A lysine on one strand of the target, a pili assembly chaperone from Enterobacteriaceae, offers an antibody both a charged tip and a long hydrocarbon stem. The starting Fv meets it with an aspartate and a tyrosine.

Target: MLPPVQRIDAMMNGQVKVQGLPDINKLPADRESVFYFNVREIPPKSNKPNTLQIALQTRIKLFWRPKALENTSMKSPWQHKVTLIRNGQDFTVNNPTPYYVIISNASAKKGGNPPAGFTPLMMEPKTSAPLNAKMDSVPVLTYINDYGARMPLYFKCTGNNCQVDEEQSRKG

Starting design: VH: QVQLQESGPGLVKPSQTLSLTCSFSGFSLTDPNNAVGWIRQPSGKGLEWLAHIWSDDYKDYNPSLKSRLTISKDTSKNQVSLKITSVTAADTAVYFCARIYRSETAFDSWGQGTLVTVSS VL: DIQMTQSTSSLSASVGDRVTITCRASQSIEKKLNWYQQKPGKAVKLLIYWASRLHSGVPSRFSGSGSGTDYTLTISSLQQEDFATYFCQQHRGYPWTFGQGTKLEIK

Co-folded model of the target and the binder:
Amino acid sequence: MLPPVQRIDAMMNGQVKVQGLPDINKLPADRESVFYFNVREIPPKSNKPNTLQIALQTRIKLFWRPKALENTSMKSPWQHKVTLIRNGQDFTVNNPTPYYVIISNASAKKGGNPPAGFTPLMMEPKTSAPLNAKMDSVPVLTYINDYGARMPLYFKCTGNNCQVDEEQSRKG
Amino acid sequence: QVQLQESGPGLVKPSQTLSLTCSFSGFSLTDPNNAVGWIRQPSGKGLEWLAHIWSDDYKDYNPSLKSRLTISKDTSKNQVSLKITSVTAADTAVYFCARIYRSETAFDSWGQGTLVTVSS
Amino acid sequence: DIQMTQSTSSLSASVGDRVTITCRASQSIEKKLNWYQQKPGKAVKLLIYWASRLHSGVPSRFSGSGSGTDYTLTISSLQQEDFATYFCQQHRGYPWTFGQGTKLEIK
């Protein structure tokens, strides 16, 4: 009878308990995993006649972080270990970390618009992926941290290999 | 200029441990963009990925074989080793080592391969 | 495991022909696909990475395309040295897996 659904009335807060399944130990202990959690908004009944009601569904990413990875960003965010490899106007983004890295923007300068065709990247642990944009210069990337803040990554390149500029990236 | 060469025993008896060494030149595992992996090919059959190891000692194993595989590196000697325990006739194959270059996420340079036969 | 299927195991063609080799994944692999060339007695060569990107030193007559589950390798005008076995390989998920191969033979 009781479906895995929790209702929250307007102007109220609710809590959703997320429990590990019995076989959580089968997940890799040396890298993050991602799961998706669906939250559906069901609008309350309207007190006003002729009111349109729209039901929305939001898909939320849930990241599982093994205990070994809990020592995190106090000295330097793991996102600062991201590297770029340049081939002309093409860039490859490399995530050498055991964490997911979300790249929400790429631009010529901080806060700029991305080139046409850019789509955000969710970088899996220990993977590389092409940047989906032609860039005339070394891009500034924008990542999303654990708190949902948009943070810049500035790069310095030696030949075709680019590393995060730690000092500039900390200044924001 | 990147070159890899496998060495191994040729013949191994069932239940023994197969040890393979990959010696390479033209790149180094001091560079975080490099990994070395192992692939095998049974006679007349397709290729099977076994494992790879990155310059920072990060390792990935084929899950179906993980309990029998150990990959390791010696960065100063430009060598990567693979051990396969408890071998059977099903482990008879040509064994290749190859470099993975990070930007390609691909085996961009391969050794010639070494045949290993498991026979009693 | 992500299964990679090359439905054609052997293909006959003549020098100068346009040849297309296909590869199908059991689920979407997001262009995380490589193509390799294998000849007897020779080291395996990388041709194409990320579905469509040409590896350095590979002749421009080779090209790759595809998305989702369906991918192709095209050789626009066959040369004598192109007769070989061709494998696709995915890196979307572990284990990394290869297609069974397509052998390209002289007609």

All structures and binding outcomes here are computational estimates, and none has been measured. Residues are numbered sequentially along each chain, not by an antibody scheme.

## Mutant 1

Heavy-chain Asp60, in CDR-H2, forms a salt bridge with target Arg31. What does glutamate in place of Asp60 do?

Prediction: Predicted affinity rises sharply, and the change is kept. The bridge persists, and heavy-chain Asn33 now touches target Ile85. The extra methylene may give the charge pair a more comfortable reach in this pose.

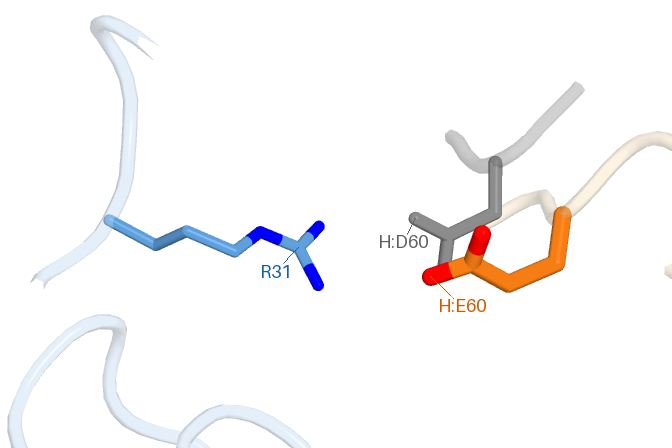
Glutamate (orange) in place of heavy-chain Asp60 (gray), with target Arg31 (blue). Each close-up shows one of several predicted models, with close polar atoms joined by dashes; the description keeps to bonds found in a majority of the models.

## Mutant 2

Heavy-chain Asn33, in CDR-H1, touches target Ile85 and hydrogen-bonds to Asn161. How does leucine in place of Asn33 fare?

Prediction: It scores far below the best design so far. Leucine still meets Ile85 but cannot make the hydrogen bond, and the pose shifts. That loss may outweigh the polar contacts gained with target Lys126 and Ser128.

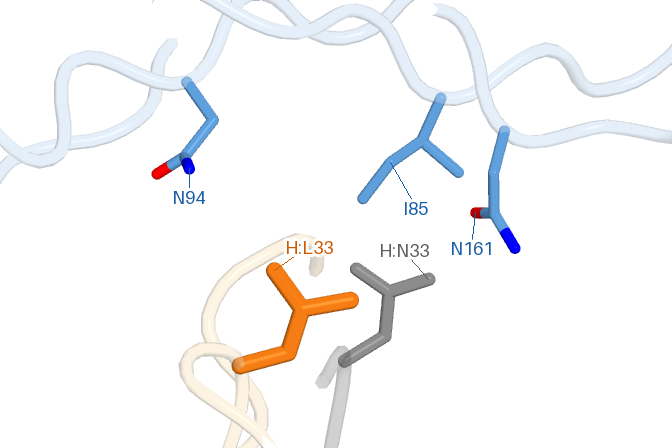
Leucine in place of heavy-chain Asn33, with target Ile85, Asn94 and Asn161.

## Mutant 3

Light-chain Arg92, in CDR-L3, makes a salt bridge to target Glu124. What follows from tyrosine in place of Arg92?

Prediction: The change is predicted to be deleterious, so arginine stays. Tyrosine finds no lasting contact with the target, and the missing charge pair is the likely cost.

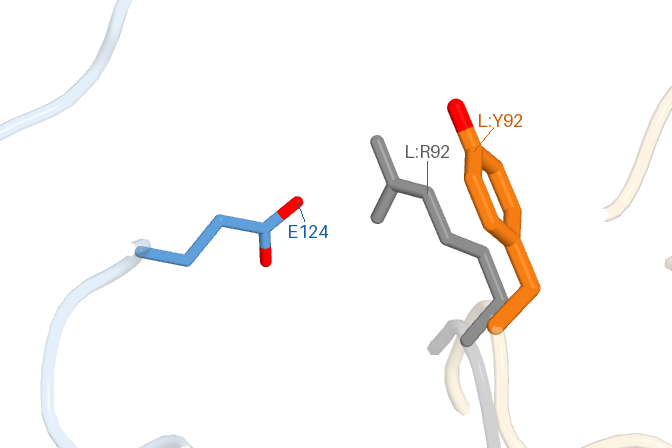
Tyrosine in place of light-chain Arg92, with target Glu124.

## Mutant 4

Heavy-chain Arg102, in CDR-H3, lies against target Ile85 and Asn94, hydrogen-bonding to the latter. What about leucine in place of Arg102?

Prediction: This is a predicted gain, and it is carried forward. In a shifted pose, leucine nestles among target Asn94, Pro96, Lys126 and Thr127, while its backbone bonds to Ser128. Heavy-chain Trp54 and Asp56 engage Lys126, though heavy-chain Asn33 loses its contacts. A compact nonpolar side chain probably fits this patch more closely.

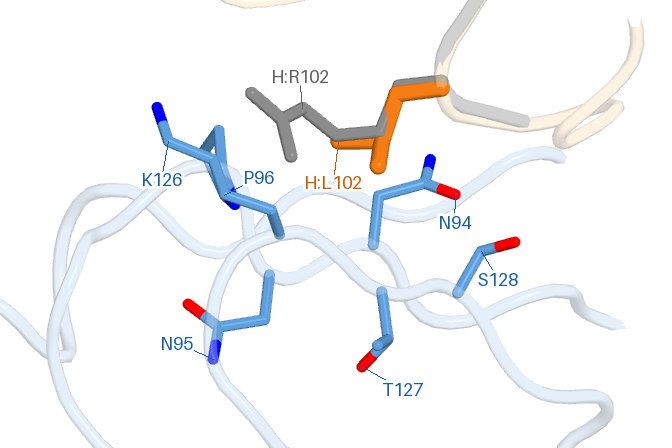
Leucine in place of heavy-chain Arg102, with the old binder overlaid on the new pose beside target Asn94, Pro96 and Lys126 to Ser128.

## Mutant 5

Heavy-chain Thr105, in CDR-H3, hydrogen-bonds to target Ser128. How does methionine in place of Thr105 compare?

Prediction: It scores above the best design so far and is kept. Methionine rests against target Thr127, and the backbone of heavy-chain Ser103 now bonds to Ser128. The loop seems to gain packing while still satisfying that serine.

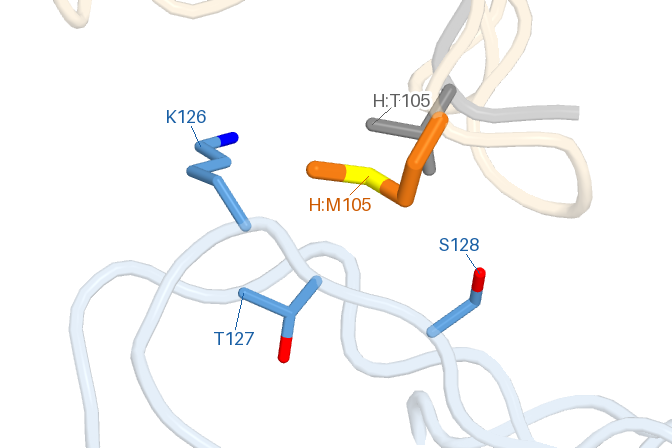
Methionine in place of heavy-chain Thr105, with target Lys126, Thr127 and Ser128.

## Mutant 6

Heavy-chain Tyr58, in CDR-H2, contacts target Arg31, Pro98, Pro125 and Lys126. What happens with arginine in place of Tyr58?

Prediction: Predicted affinity falls steeply. Arginine loses both prolines and brings positive charge close to Arg31, which also loses its bond to the backbone of heavy-chain Lys59. Repulsion and lost ring packing probably both contribute.

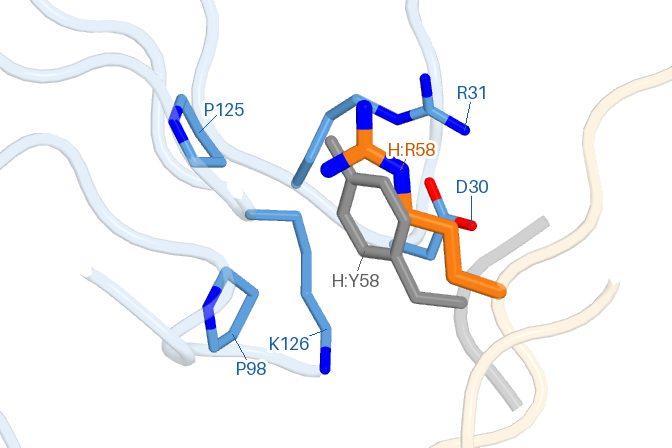
Arginine in place of heavy-chain Tyr58, with target Arg31, Pro98, Pro125 and Lys126.

## Mutant 7

Heavy-chain Glu60 pairs with target Arg31. With heavy-chain Leu102 and Met105 present, what does aspartate in place of Glu60 do?

Prediction: The reversal is predicted to be neutral, and glutamate stays. Either acid makes the salt bridge. Glutamate's earlier advantage may have depended on the earlier pose, though the contacts do not settle this.

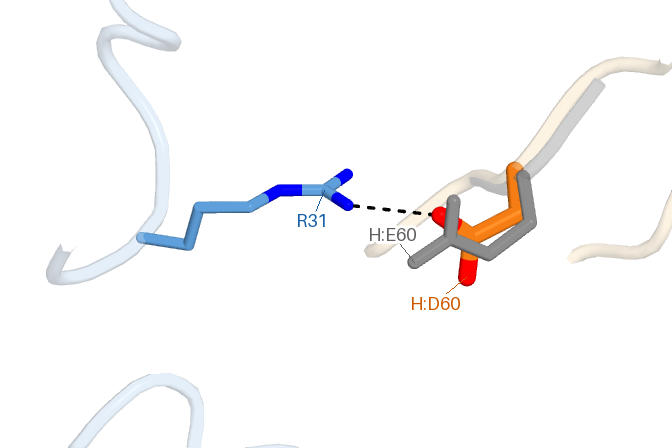
Aspartate in place of heavy-chain Glu60, with target Arg31.

## Mutant 8

Heavy-chain Met105 leans on target Thr127. What is the effect of lysine in place of Met105?

Prediction: The result is a predicted loss. Lysine hydrogen-bonds to the backbone of target Lys126, but the Thr127 packing disappears, as does the bond from heavy-chain Ser103 to target Ser128. The new bond apparently fails to repay those losses.

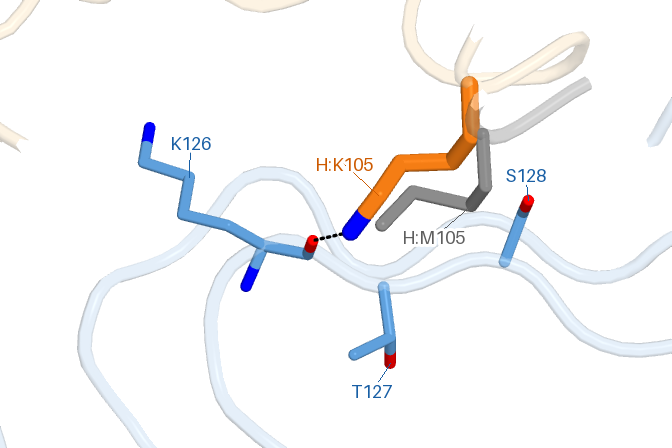
Lysine in place of heavy-chain Met105, with target Lys126, Thr127 and Ser128.

## Mutant 9

Heavy-chain Trp54, in CDR-H2, sits against target Lys126. How does phenylalanine in place of Trp54 fare?

Prediction: It scores far below the best design so far. Phenylalanine still touches Lys126, so the contacts alone do not explain the drop. The larger, more electron-rich indole may cover the lysine better.

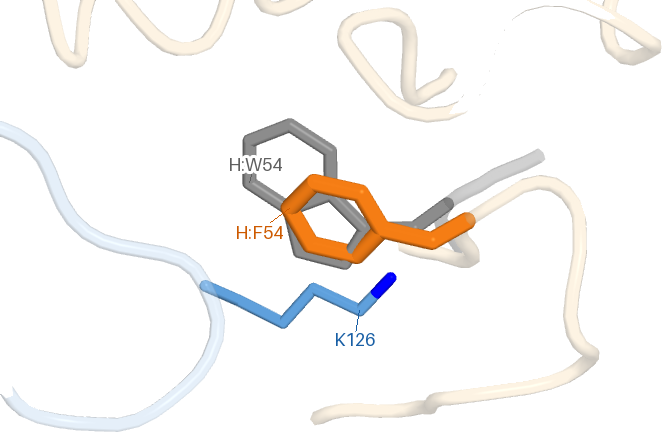
Phenylalanine in place of heavy-chain Trp54, with target Lys126.

## Mutant 10

Heavy-chain Leu102 sits among target Asn94, Pro96, Lys126 and Thr127. What comes of glutamine in place of Leu102?

Prediction: The change is predicted to be strongly deleterious. Glutamine adds hydrogen bonds to the target backbone at Asn95 and Thr127, but keeps close packing only with Asn94. As the comparison with arginine also suggests, nonpolar fit seems to matter more here than side-chain hydrogen bonds.

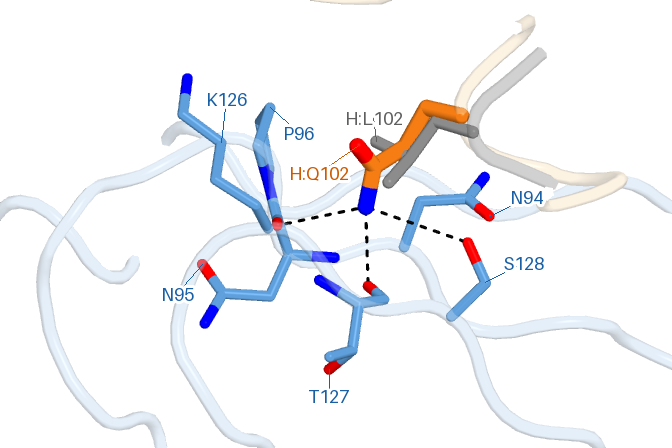
Glutamine in place of heavy-chain Leu102, with target Asn94 to Pro96 and Lys126 to Ser128.

## Mutant 11

Heavy-chain Ser103, in CDR-H3, bonds through its backbone to target Ser128. What does glycine in place of Ser103 do?

Prediction: Predicted affinity is about the same, and serine stays. Glycine only grazes target Ile85, Thr92, Asn94 and Ser128, while heavy-chain Tyr101 gains contact with Ile85. That contact may offset the lost bond, and the serine side chain appears dispensable.

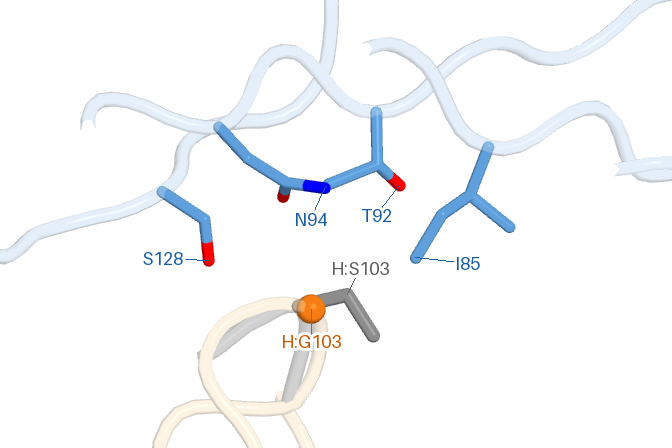
Glycine in place of heavy-chain Ser103, with target Ile85, Thr92, Asn94 and Ser128.

## Mutant 12

Heavy-chain Met105 has target Thr127 as its partner. How does glutamine in place of Met105 compare?

Prediction: It scores about level with methionine, which is retained. Glutamine preserves the Thr127 contact and adds packing and hydrogen bonds at target Ser128. Reaching Thr127, which neither threonine nor lysine does, seems to be what counts.

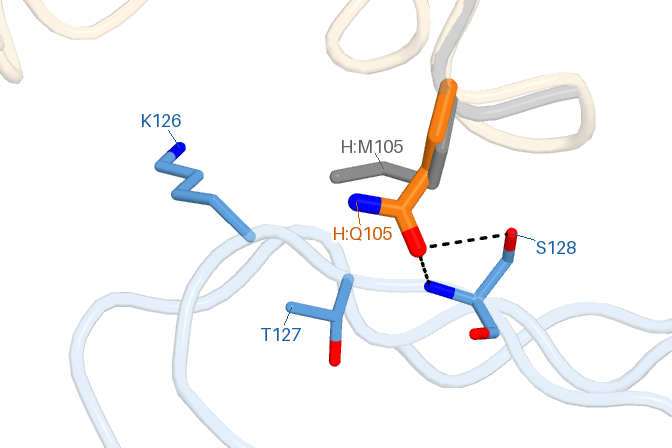
Glutamine in place of heavy-chain Met105, with target Lys126, Thr127 and Ser128.

## Mutant 13

Light-chain Trp50, in CDR-L2, covers target Ser128, Ala129 and Pro130. What about tyrosine in place of Trp50?

Prediction: The change is predicted to be neutral and is not kept. Tyrosine gives up Ala129 but still meets Ser128 and Pro130. Its new hydrogen bonds to Ser128 plausibly compensate for the smaller ring.

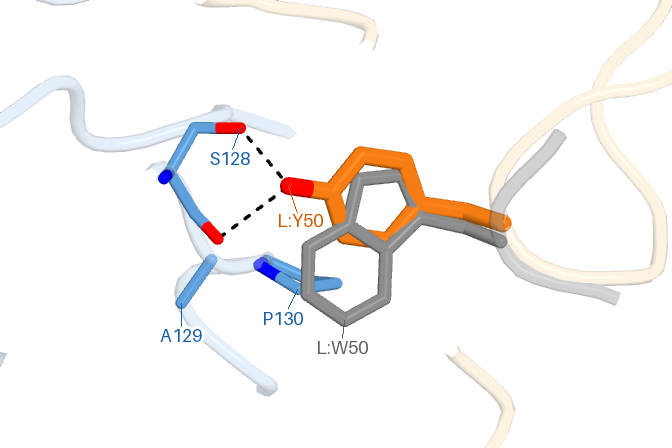
Tyrosine in place of light-chain Trp50, with target Ser128, Ala129 and Pro130.

## Mutant 14

The ring of heavy-chain Trp54 contacts target Lys126. What happens with glutamate in place of Trp54?

Prediction: There is a large predicted loss. The mutant cannot be placed reliably on the target, so its contacts are unknown. Taken with phenylalanine, it suggests that this position needs a broad ring, for which an opposite charge is no substitute.

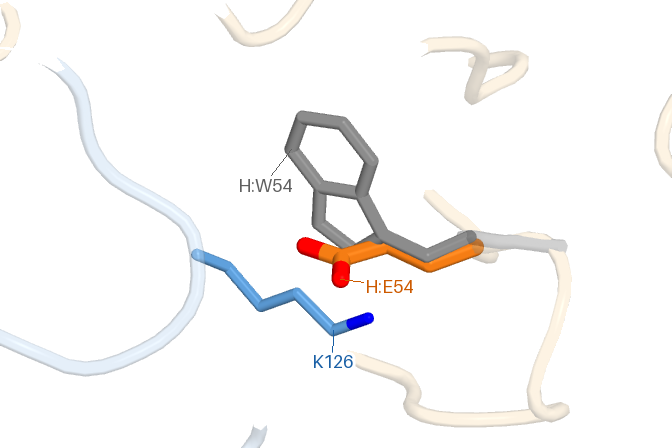
Glutamate in place of heavy-chain Trp54, overlaid on the earlier design's pose, with target Lys126.

## Mutant 15

Heavy-chain Ser103 meets target Ser128 through a backbone hydrogen bond. What follows from leucine in place of Ser103?

Prediction: Predicted affinity falls. Leucine reaches target Ile85 and Asn94, but the backbone bond is gone. Since glycine is tolerated, the likely problem is bulk that disturbs how the loop sits.

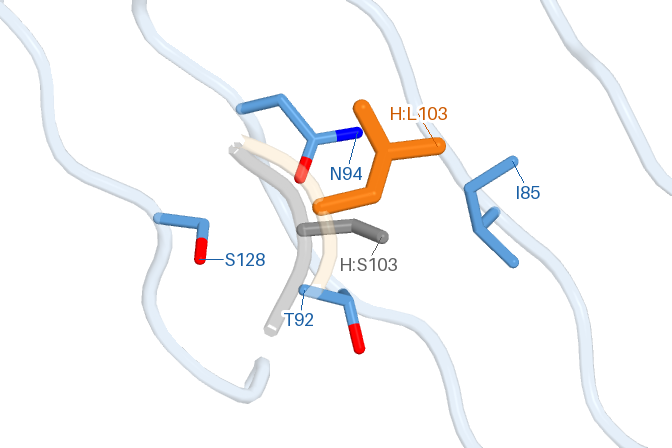
Leucine in place of heavy-chain Ser103, with target Ile85, Thr92, Asn94 and Ser128.

## What the predictions favor

The best design overall is mutant 5, which scores far above the start. Its heavy chain carries glutamate in place of Asp60, leucine in place of Arg102 and methionine in place of Thr105.

Final design: VH: QVQLQESGPGLVKPSQTLSLTCSFSGFSLTDPNNAVGWIRQPSGKGLEWLAHIWSDDYKEYNPSLKSRLTISKDTSKNQVSLKITSVTAADTAVYFCARIYLSEMAFDSWGQGTLVTVSS VL: DIQMTQSTSSLSASVGDRVTITCRASQSIEKKLNWYQQKPGKAVKLLIYWASRLHSGVPSRFSGSGSGTDYTLTISSLQQEDFATYFCQQHRGYPWTFGQGTKLEIK

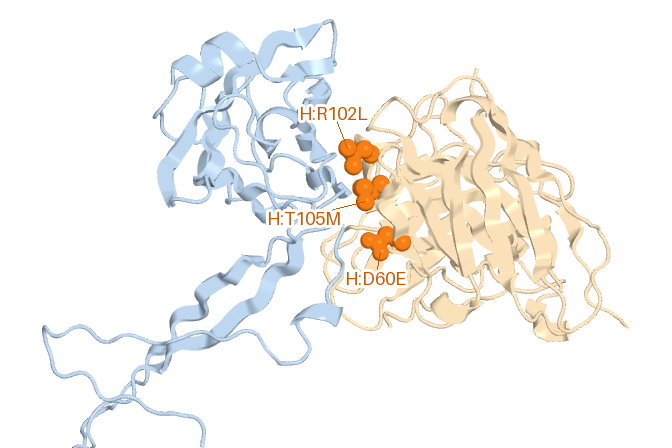
The whole final complex, with the target pale blue, the binder pale orange and the side chains that differ from the start as orange spheres.

The predictions favor a CDR-H2 that meets target Lys126 and Arg31 with rings and acids: heavy-chain Trp54, Tyr58, Asp56 and, in the final setting, either acid at position 60. In CDR-H3 they favor nonpolar leucine at 102, a small residue at 103, and a long uncharged side chain at 105 that reaches target Thr127. Light-chain position 50 accepts tryptophan or tyrosine against target Ser128 and Pro130. Light-chain Arg92 is preferred to tyrosine in the earlier pose, although its salt bridge is absent from the final model.

The changes to avoid on the heavy chain are positive charge at 58 or 105, a smaller ring or an acid at 54, a long polar side chain at 102, bulk at 103 and, at least in the earlier pose, leucine at 33. On this surface, the predictions do not reward extra hydrogen bonds bought at a heavy cost in packing.